# Fitting an antibody to a hydrophobic strand of a DUF3127 protein

The surface this antibody covers is a valine-rich strand, the short leucine–proline loop that follows it and the strand beyond, with charged residues around the edges. It belongs to a DUF3127 domain-containing protein from unclassified Bacteroidales, and the sequence may represent a single domain.

Target sequence: MEIIGKIVVVLPVQTGANKSGKAWSKQVYVLEETDARYPQKVVFELFGEQRIKDADLHIDEVVKLYFSIDGSEYNGKWYSKNNGFRVEKQ

Starting antibody Fv: VH: EVQLQESGAELVRPGTSVKMSCKAAGYTSTYNYFGWVKQRPGHGLEWIGDIYEDLGLTNYNEKFKGKATLTADTSSSTAYMQLSSLTSEDSALYYCARGQYYGTYSFEYWGQGTLVTVSA VL: DIVMTQSPASLSASVGETVTITCRASENVRHHLTWYQQKQGKSPQLLVYNAAKLAEGVPSRFSGSGSGTQFSLKINSLQPEDFGSYYCQHRYYVPSTFGTGTKLEIK

Predicted complex (target, then binder):
Amino acid sequence: MEIIGKIVVVLPVQTGANKSGKAWSKQVYVLEETDARYPQKVVFELFGEQRIKDADLHIDEVVKLYFSIDGSEYNGKWYSKNNGFRVEKQ
Amino acid sequence: EVQLQESGAELVRPGTSVKMSCKAAGYTSTYNYFGWVKQRPGHGLEWIGDIYEDLGLTNYNEKFKGKATLTADTSSSTAYMQLSSLTSEDSALYYCARGQYYGTYSFEYWGQGTLVTVSA
Amino acid sequence: DIVMTQSPASLSASVGETVTITCRASENVRHHLTWYQQKQGKSPQLLVYNAAKLAEGVPSRFSGSGSGTQFSLKINSLQPEDFGSYYCQHRYYVPSTFGTGTKLEIK
């Protein structure tokens, strides 16, 4: 799925280690759709240190986000998240 | 302008739990979050975690995972922190704070602090 | 975790002097650096956010500067109400960490 919008939120980078001791990173963002009659906001995340560094996203930048939607369950509740896998600065 | 009112001081026994509250009053905008901070003499300020109620996200300092549990009630603009399995190391002044995660992205407003004293 | 080291740990200065407090991060935190003032017996108060932007209502004699790993808070023409403790905080990584603190005393 694709959307064009402005980065309006950049949350702190989260890091950790998996069970094998390999480090992981993720960062949550909010994108506000541009040039739409009814602009939407998309909460998305980038996973992986290299992907975060390569994207280098800053507040107020306009980007084209390529993302997939994923559902997950925790404690009997279902959650949806948007996984960014490609970002192009406009 | 936002005002934060924290719940009152707690005197508790080791091994018990305590739940404190922080109510925000005044203007509420989008992109708000609550944070919690521990202060003890000789230890400075320690960030416990943030709760982003409108995103359904909570970030914890690893040092406080299993110790602190952050929740919020959006309808009452109230954040809660529960501390479990209390020890003397948990005796401290606990601040709640509030900010916007767009713009300042800092703790703009602070409560008066909740003093927790853990006594055998 | 990112270690935030403030210097000096304590400082005595006279009214009217200019003082500078520094904050060093053990890793690059970009511009995600905040300064707080805490007066004795009071809650912290926001002074500077995003390294250099003054919070609303903060006097212009306060200024922040720096990026990456090196940051400074400058107070021009020190006033009696400026004494207390000053803390930096980064918010680039989880966990967010505060600086070790600087106590400013007026002589």

Binder residues are marked HC (heavy chain) or LC (light chain) and numbered sequentially along each chain; residues without a chain label belong to the target. All structures and binding effects here are computed and would need confirmation by experiment.

At the start, heavy-chain tyrosines and leucines cover target Val8, Val9, Leu11, Pro12, Val28 and Val43, while the third light-chain binding loop, CDR-L3, lies along Val13. Each mutant is compared with the reference, the best design so far, which is initially the starting Fv.

## 1. Swaps in CDR-H2 and CDR-L3

The first mutant combines HC Tyr52 to Asp, HC Asn59 to Arg, LC Tyr93 to Trp and LC Val94 to Leu. Predicted binding is much weaker.

In the reference, HC Tyr52 rests on Leu11, HC Asn59 hydrogen-bonds to Gln14, and the two LC residues together cover Pro12 to Gln14. The mutant has no reliable modelled position on the target. A carboxylate is a poor partner for leucine, but any of the four swaps could be responsible.

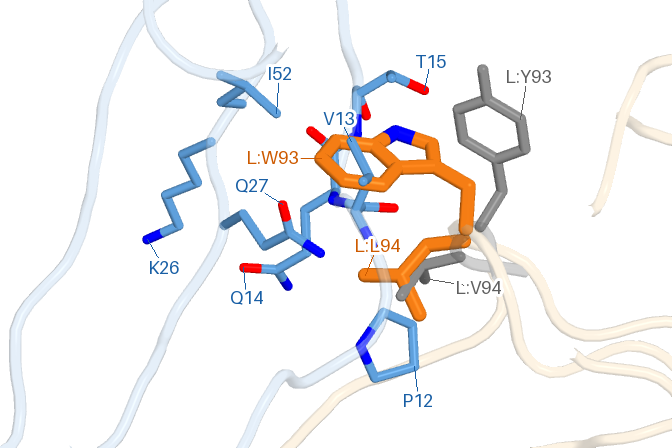
LC Tyr93 to Trp and Val94 to Leu, laid onto the reference pose near target Pro12 to Thr15, with old side chains gray, new ones orange and target residues blue. In every panel, a dashed line is a polar contact in that particular model; the text counts only contacts that most of the models share.

## 2. LC position 30

LC Arg30 to Tyr leaves predicted binding about the same. Neither side chain keeps a steady contact with the target, so exchanging a charge for a ring has little to act on in this pose. The reference keeps its arginine.

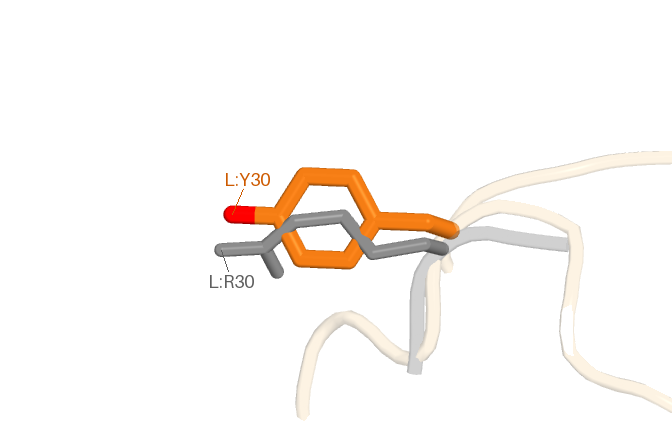
LC Arg30 to Tyr, with no target residue close enough to be drawn.

## 3. Swaps across three loops

Together, HC Leu55 to Phe, HC Tyr102 to Val, LC Tyr92 to Phe and LC Val94 to Asn are predicted to diminish binding greatly.

HC Leu55 ordinarily touches Val43, while HC Tyr102 lies against Val8 and Ile59 and hydrogen-bonds to Asp60. LC Tyr92 and LC Val94 both form backbone hydrogen bonds with Val13. Valine lacks tyrosine's reach and asparagine makes a nonpolar contact polar, but with no dependable pose these remain possible explanations only.

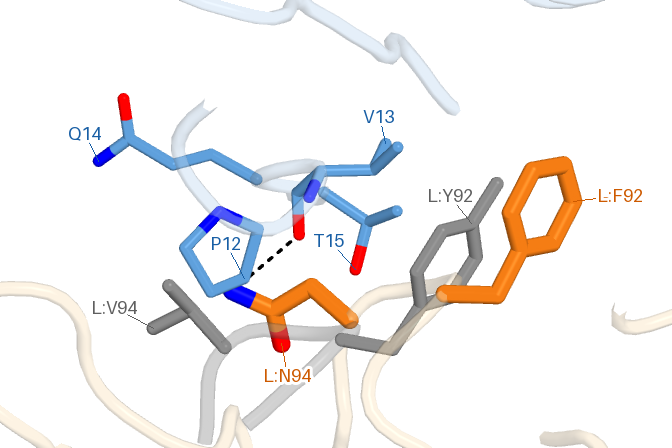
LC Val94 to Asn and Tyr92 to Phe beside target Pro12, Val13, Gln14 and Thr15.

## 4. HC position 31

With HC Tyr31 to Met, predicted binding is essentially unchanged. The tyrosine lies against Val9 and Lys41; the methionine keeps Lys41 and exchanges Val9 for Val30. A flexible nonpolar chain can apparently stand in for the ring, though without an advantage that would displace the reference.

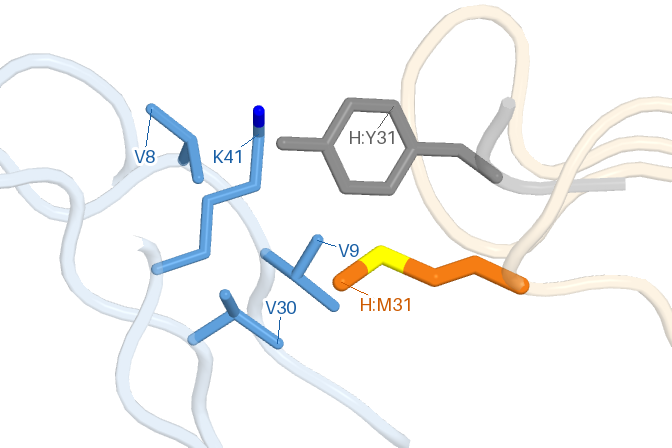
HC Tyr31 to Met among target Val8, Val9, Val30 and Lys41.

## 5. HC 59 and 102, LC 93 and 94

This mutant carries HC Asn59 to Leu, HC Tyr102 to Trp, LC Tyr93 to Thr and LC Val94 to His, and its predicted binding is weaker.

Leucine cannot reproduce the side-chain hydrogen bond to Gln14, and tryptophan lacks the hydroxyl that tyrosine can offer Asp60. The LC swaps also put more polar groups beside Pro12 and Val13. The model does not settle on a convincing complex, so the individual effects are unknown.

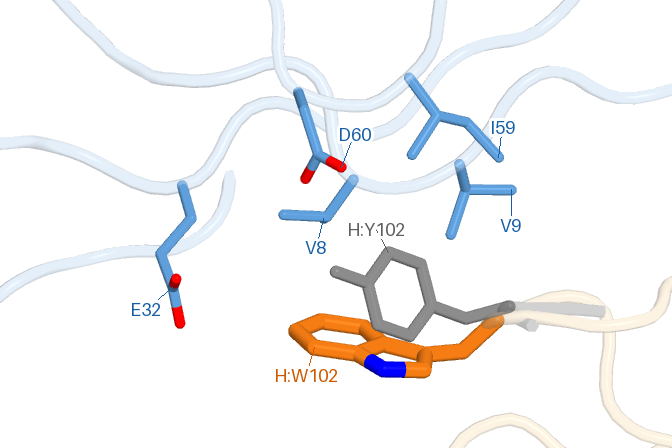
HC Tyr102 to Trp, laid onto the reference pose near target Val8, Val9, Glu32, Ile59 and Asp60.

## 6. HC 31 and 101, LC 93 and 94

The combination of HC Tyr31 to Ser, HC Tyr101 to Arg, LC Tyr93 to Phe and LC Val94 to Ile is predicted to diminish binding.

HC Ser31 loses the contacts with Val9 and Lys41, and HC Arg101 keeps Val9 but releases Leu11. LC Phe93 adds Thr15 to its Val13 contact, while LC Ile94 retains Pro12 and the backbone bond to Val13 but leaves Gln14.

The whole pose shifts. HC Leu55 reaches Val9, but HC Asn59 loses its bond to Gln14, HC Tyr102 leaves Val8 and HC Tyr105 leaves Leu11. These scattered losses probably outweigh the gains.

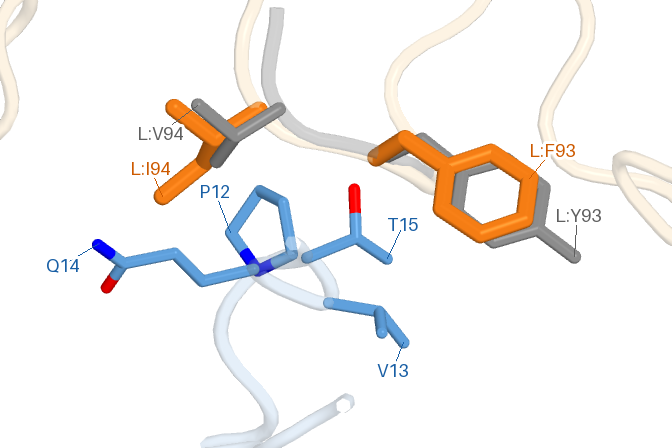
LC Val94 to Ile and Tyr93 to Phe against target Pro12 to Thr15.

## 7. HC 55 and LC 92

Predicted binding is weaker when HC Leu55 to His is paired with LC Tyr92 to Trp. Both original residues touch target valines, Val43 and Val13 respectively, and the mutant cannot be placed with confidence. Histidine may be too polar for the first site, or tryptophan may disturb the backbone pairing at the second.

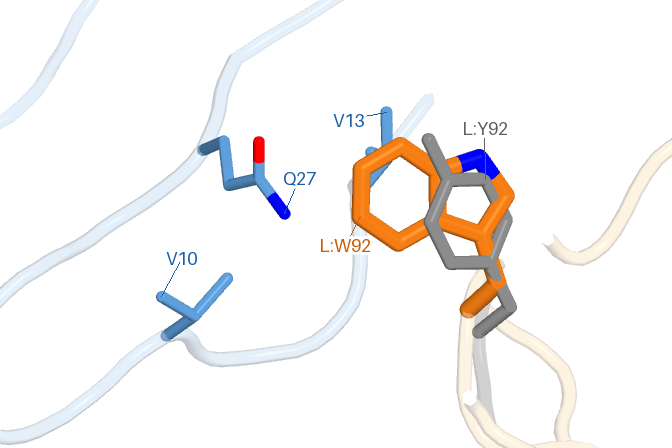
LC Tyr92 to Trp near target Val10, Val13 and Gln27.

## 8. Tyrosines of CDR-H3 and CDR-L3

HC Tyr101 to Asn, HC Tyr102 to His, HC Tyr105 to Thr and LC Tyr93 to Asn together make little difference to predicted binding.

HC Asn101 and HC Thr105 give up steady contact with the stretch from Val9 to Pro12, and HC His102 only grazes Ile59. LC Asn93 still touches Val13, and HC Tyr31 gains a hydrogen bond to Glu32. The contacts do not readily explain why so much lost packing is tolerated, but these rings appear not to be indispensable. The reference stays.

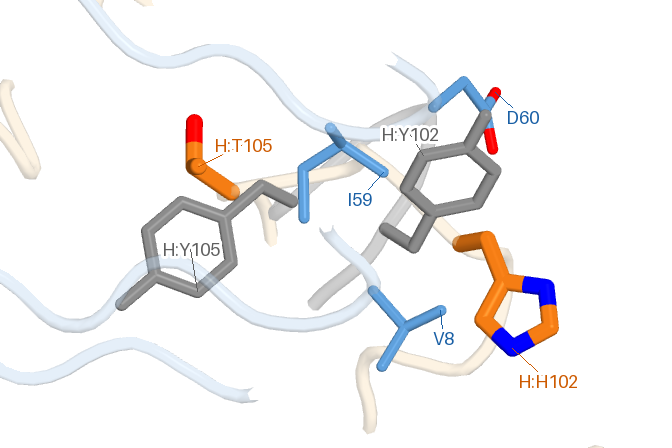
HC Tyr102 to His and Tyr105 to Thr near target Val8, Ile59 and Asp60, with the old binder laid onto the new pose.

## 9. HC 31 and LC 91

HC Tyr31 to His with LC Arg91 to Pro gives far weaker predicted binding, and no trustworthy pose emerges.

Histidine offers a smaller, more polar ring to Val9 and Lys41. LC Arg91 only brushes Pro12, but it immediately precedes the residues that pair with Val13. A proline here could reshape that loop, although the two swaps cannot be separated.

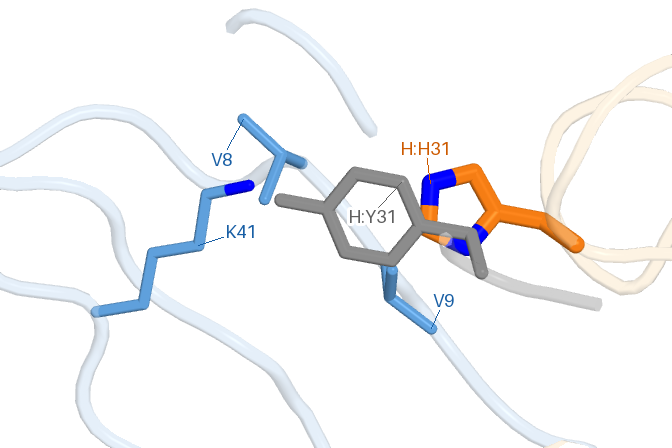
HC Tyr31 to His near target Val8, Val9 and Lys41.

## 10. HC position 31

On its own, HC Tyr31 to Asp is predicted to diminish binding. A salt bridge to Lys41 might seem plausible, yet the model finds no well-defined complex. Since methionine is tolerated, the site probably needs a sizeable nonpolar surface against the target valines and the lysine's hydrocarbon stem, which a short carboxylate cannot supply.

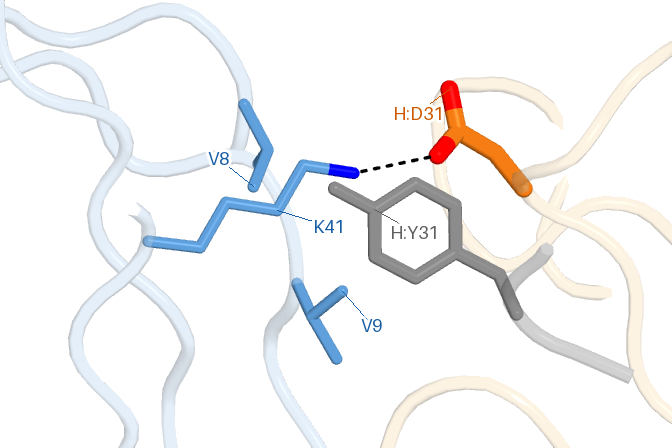
HC Tyr31 to Asp beside target Val8, Val9 and Lys41.

## 11. HC 102 and the tip of CDR-L3

Here HC Tyr102 to Met accompanies LC Tyr92 to Leu, LC Tyr93 to Leu and LC Val94 to Trp. Predicted binding is much weaker.

The swaps replace every LC side chain resting on Val13 and its neighbours, and remove the tyrosine that bonds to Asp60. All the newcomers are hydrophobic, yet the antibody's placement becomes uncertain. Shape, as well as nonpolar character, seems to matter.

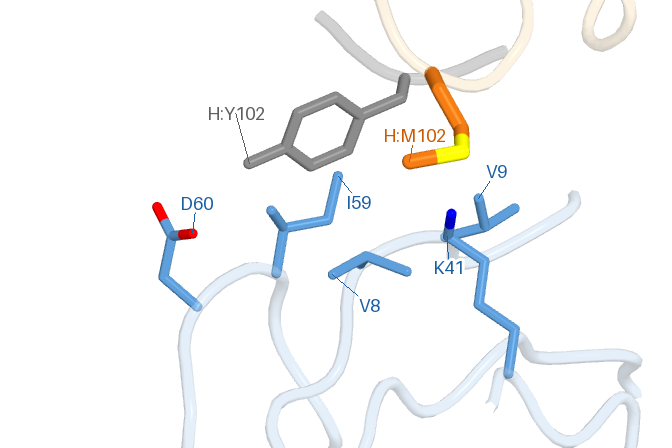
HC Tyr102 to Met near target Val8, Val9, Lys41, Ile59 and Asp60.

## 12. HC 55 and 59

Predicted binding holds roughly level with HC Leu55 to Trp and HC Asn59 to Gln.

The tryptophan extends the Val43 contact to Val9 and Val30. The glutamine trades the hydrogen bond with Gln14 for one with the Pro12 backbone, and also touches Leu11. Meanwhile HC Tyr105 loses Pro12. There is room for larger residues here, but gains and losses may cancel, and neither swap is kept.

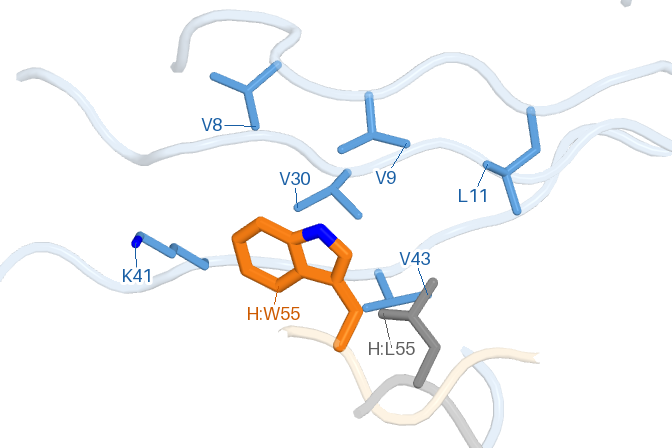
HC Leu55 to Trp near target Val9, Leu11, Val30 and Val43.

## 13. HC 52 and 105

HC Tyr52 to Leu plus HC Tyr105 to Trp yields weaker predicted binding. Both tyrosines lie against Leu11, and HC Tyr105 also covers Pro12. Shrinking one neighbour of Leu11 while enlarging the other may spoil the fit, though the mutant's pose is too uncertain to show this.

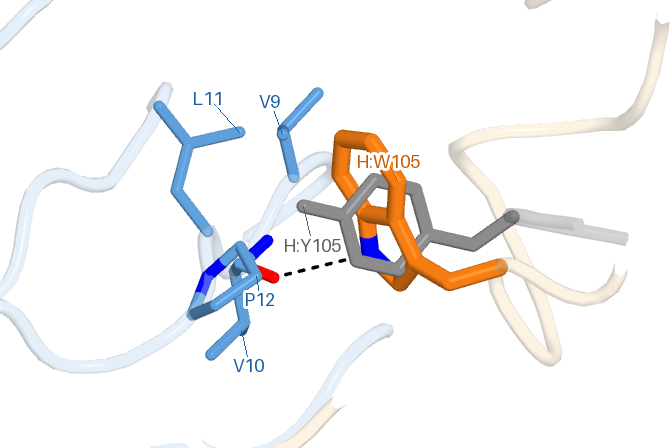
HC Tyr105 to Trp beside target Val9, Val10, Leu11 and Pro12.

## 14. HC 102 and LC 91

With HC Tyr102 to Arg and LC Arg91 to Gln, predicted binding is stronger. This mutant becomes the reference.

HC Arg102 preserves the packing on Val8 and Ile59, turns the hydrogen bond with Asp60 into a salt bridge, and adds a bond to the Val8 backbone. It does, however, approach the positive charge of Lys6. LC Gln91, like its predecessor, only skims Pro12. The visible changes centre on the arginine, but either swap may supply the benefit.

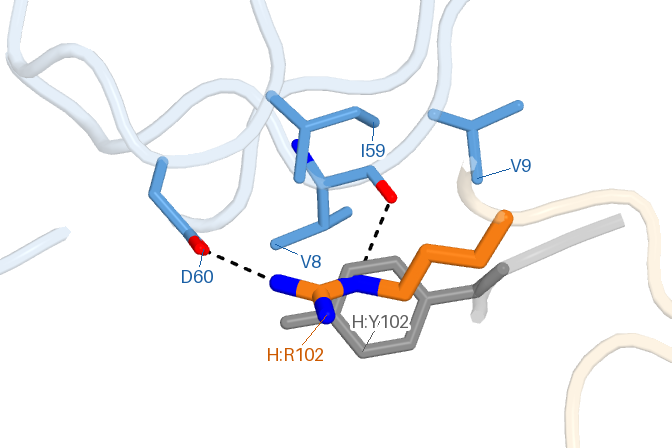
HC Tyr102 to Arg among target Val8, Val9, Ile59 and Asp60.

## 15. HC position 105

HC Tyr105 to Pro is predicted to boost binding, and it is carried forward.

In the current reference, the tyrosine covers Val10, Leu11 and Pro12 and hydrogen-bonds to the backbone of the first two. Proline keeps only the packing on Leu11 and Pro12. Elsewhere, HC Tyr31 gains a hydrogen bond to Lys41 and HC Leu55 gains contact with Val43. HC Arg102 leaves Lys6, Ile59 and the Val8 backbone and forms a salt bridge with Glu32.

Proline's compact, rigid ring may hold CDR-H3 in a shape that lets the surrounding residues seat better.

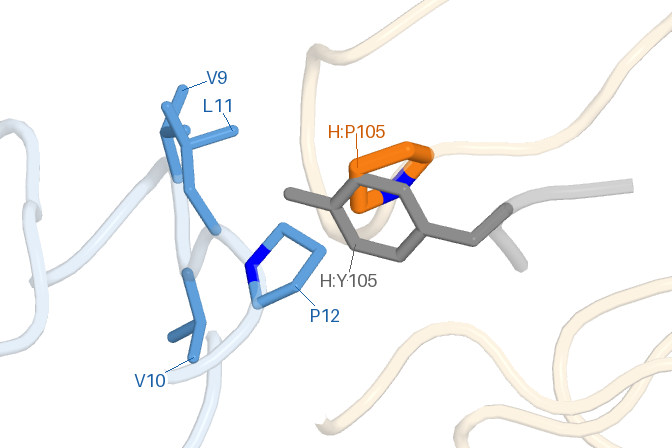
HC Tyr105 to Pro against target Val9, Val10, Leu11 and Pro12.

## 16. HC position 102

Reversing the charge with HC Arg102 to Asp makes predicted binding weaker.

The arginine lies on Val8 and pairs with Glu32, although it sits near the like charge of Lys41. Aspartate loses the salt bridge and scarcely reaches Val8 and Val9, and HC Pro105 slips off Leu11. A short acid probably covers the strand poorly and may be repelled by Glu32. The reference retains arginine.

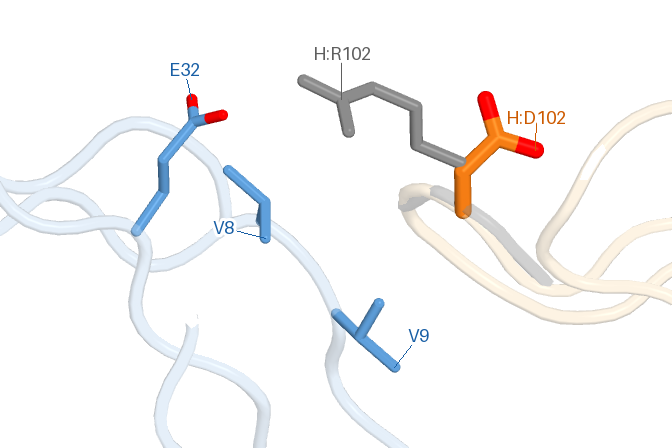
HC Arg102 to Asp near target Val8, Val9 and Glu32.

## 17. HC 30, 102 and 104, LC 30

HC Thr30 to Ser, HC Arg102 to Tyr, HC Thr104 to Ser and LC Arg30 to Tyr are together predicted to boost binding, giving a new reference.

HC position 30 makes no steady contact with either residue. The restored HC Tyr102 keeps Val8, giving up both the Glu32 salt bridge and the like-charge approach to Lys41. HC Ser104 lightly touches Val10 and Ile59, where threonine packed against Ile59.

LC Arg30, which in the preceding reference forms a salt bridge with Asp56, gives way to a tyrosine resting on His58. The same swap was neutral in mutant 2, when this position made no steady contact. Its value may depend on context, but no single swap can be credited here.

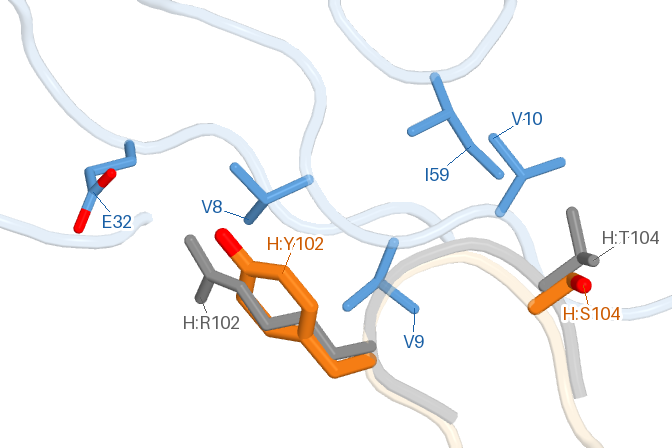
HC Arg102 to Tyr and Thr104 to Ser near target Val8, Val9, Val10, Glu32 and Ile59.

## The resulting design and what the target favors

Mutant 17 is the best design overall, with a confidently modelled interface and much stronger predicted binding than the start. It retains HC Thr30 to Ser, HC Thr104 to Ser, HC Tyr105 to Pro, LC Arg30 to Tyr and LC Arg91 to Gln, while HC position 102 has returned to tyrosine.

Final Fv: VH: EVQLQESGAELVRPGTSVKMSCKAAGYTSSYNYFGWVKQRPGHGLEWIGDIYEDLGLTNYNEKFKGKATLTADTSSSTAYMQLSSLTSEDSALYYCARGQYYGSPSFEYWGQGTLVTVSA VL: DIVMTQSPASLSASVGETVTITCRASENVYHHLTWYQQKQGKSPQLLVYNAAKLAEGVPSRFSGSGSGTQFSLKINSLQPEDFGSYYCQHQYYVPSTFGTGTKLEIK

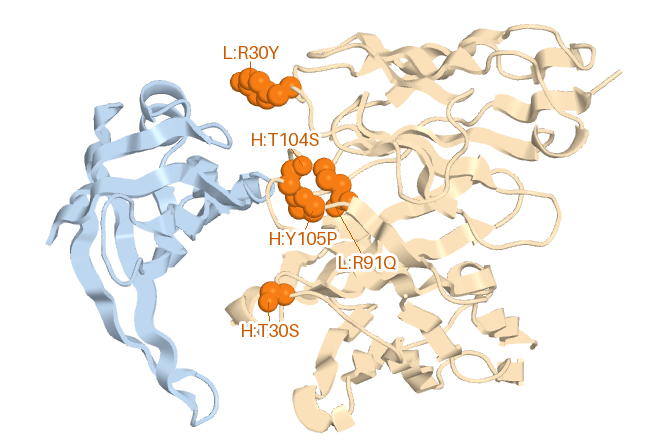
The whole final complex, with the target pale blue, the binder pale orange and side chains that differ from the start as orange spheres.

The predictions favor a binder that pairs with the target's exposed backbone and covers the nonpolar side chains alongside it. HC Gly103 forms backbone hydrogen bonds with Val8 and Val10, and LC Tyr92 and LC Val94 do the same with Val13. Every mutant altering either LC residue has weaker predicted binding, though always in combination with other swaps, so retaining both is the cautious choice.

Around these bonds, HC Tyr31 and HC Tyr101 cover Val9, HC Tyr52 meets Leu11, HC Leu55 meets Val43 and LC Tyr93 lies on Val13. HC position 31 suits a sizeable, largely nonpolar residue such as tyrosine or methionine, and HC position 102 suits tyrosine or arginine, both long enough to lie on Val8. At HC position 105, over Leu11 and Pro12, compact proline is preferred to tyrosine. The rim accommodates an amide at HC position 59, bonding to Gln14, and rings at LC positions 30 and 32, against His58 and Val10.

The predictions argue against aspartate at HC position 31 or 102 and against rebuilding the CDR-L3 tip all at once. They favor a close fit along the strand over simply adding bulk or salt bridges.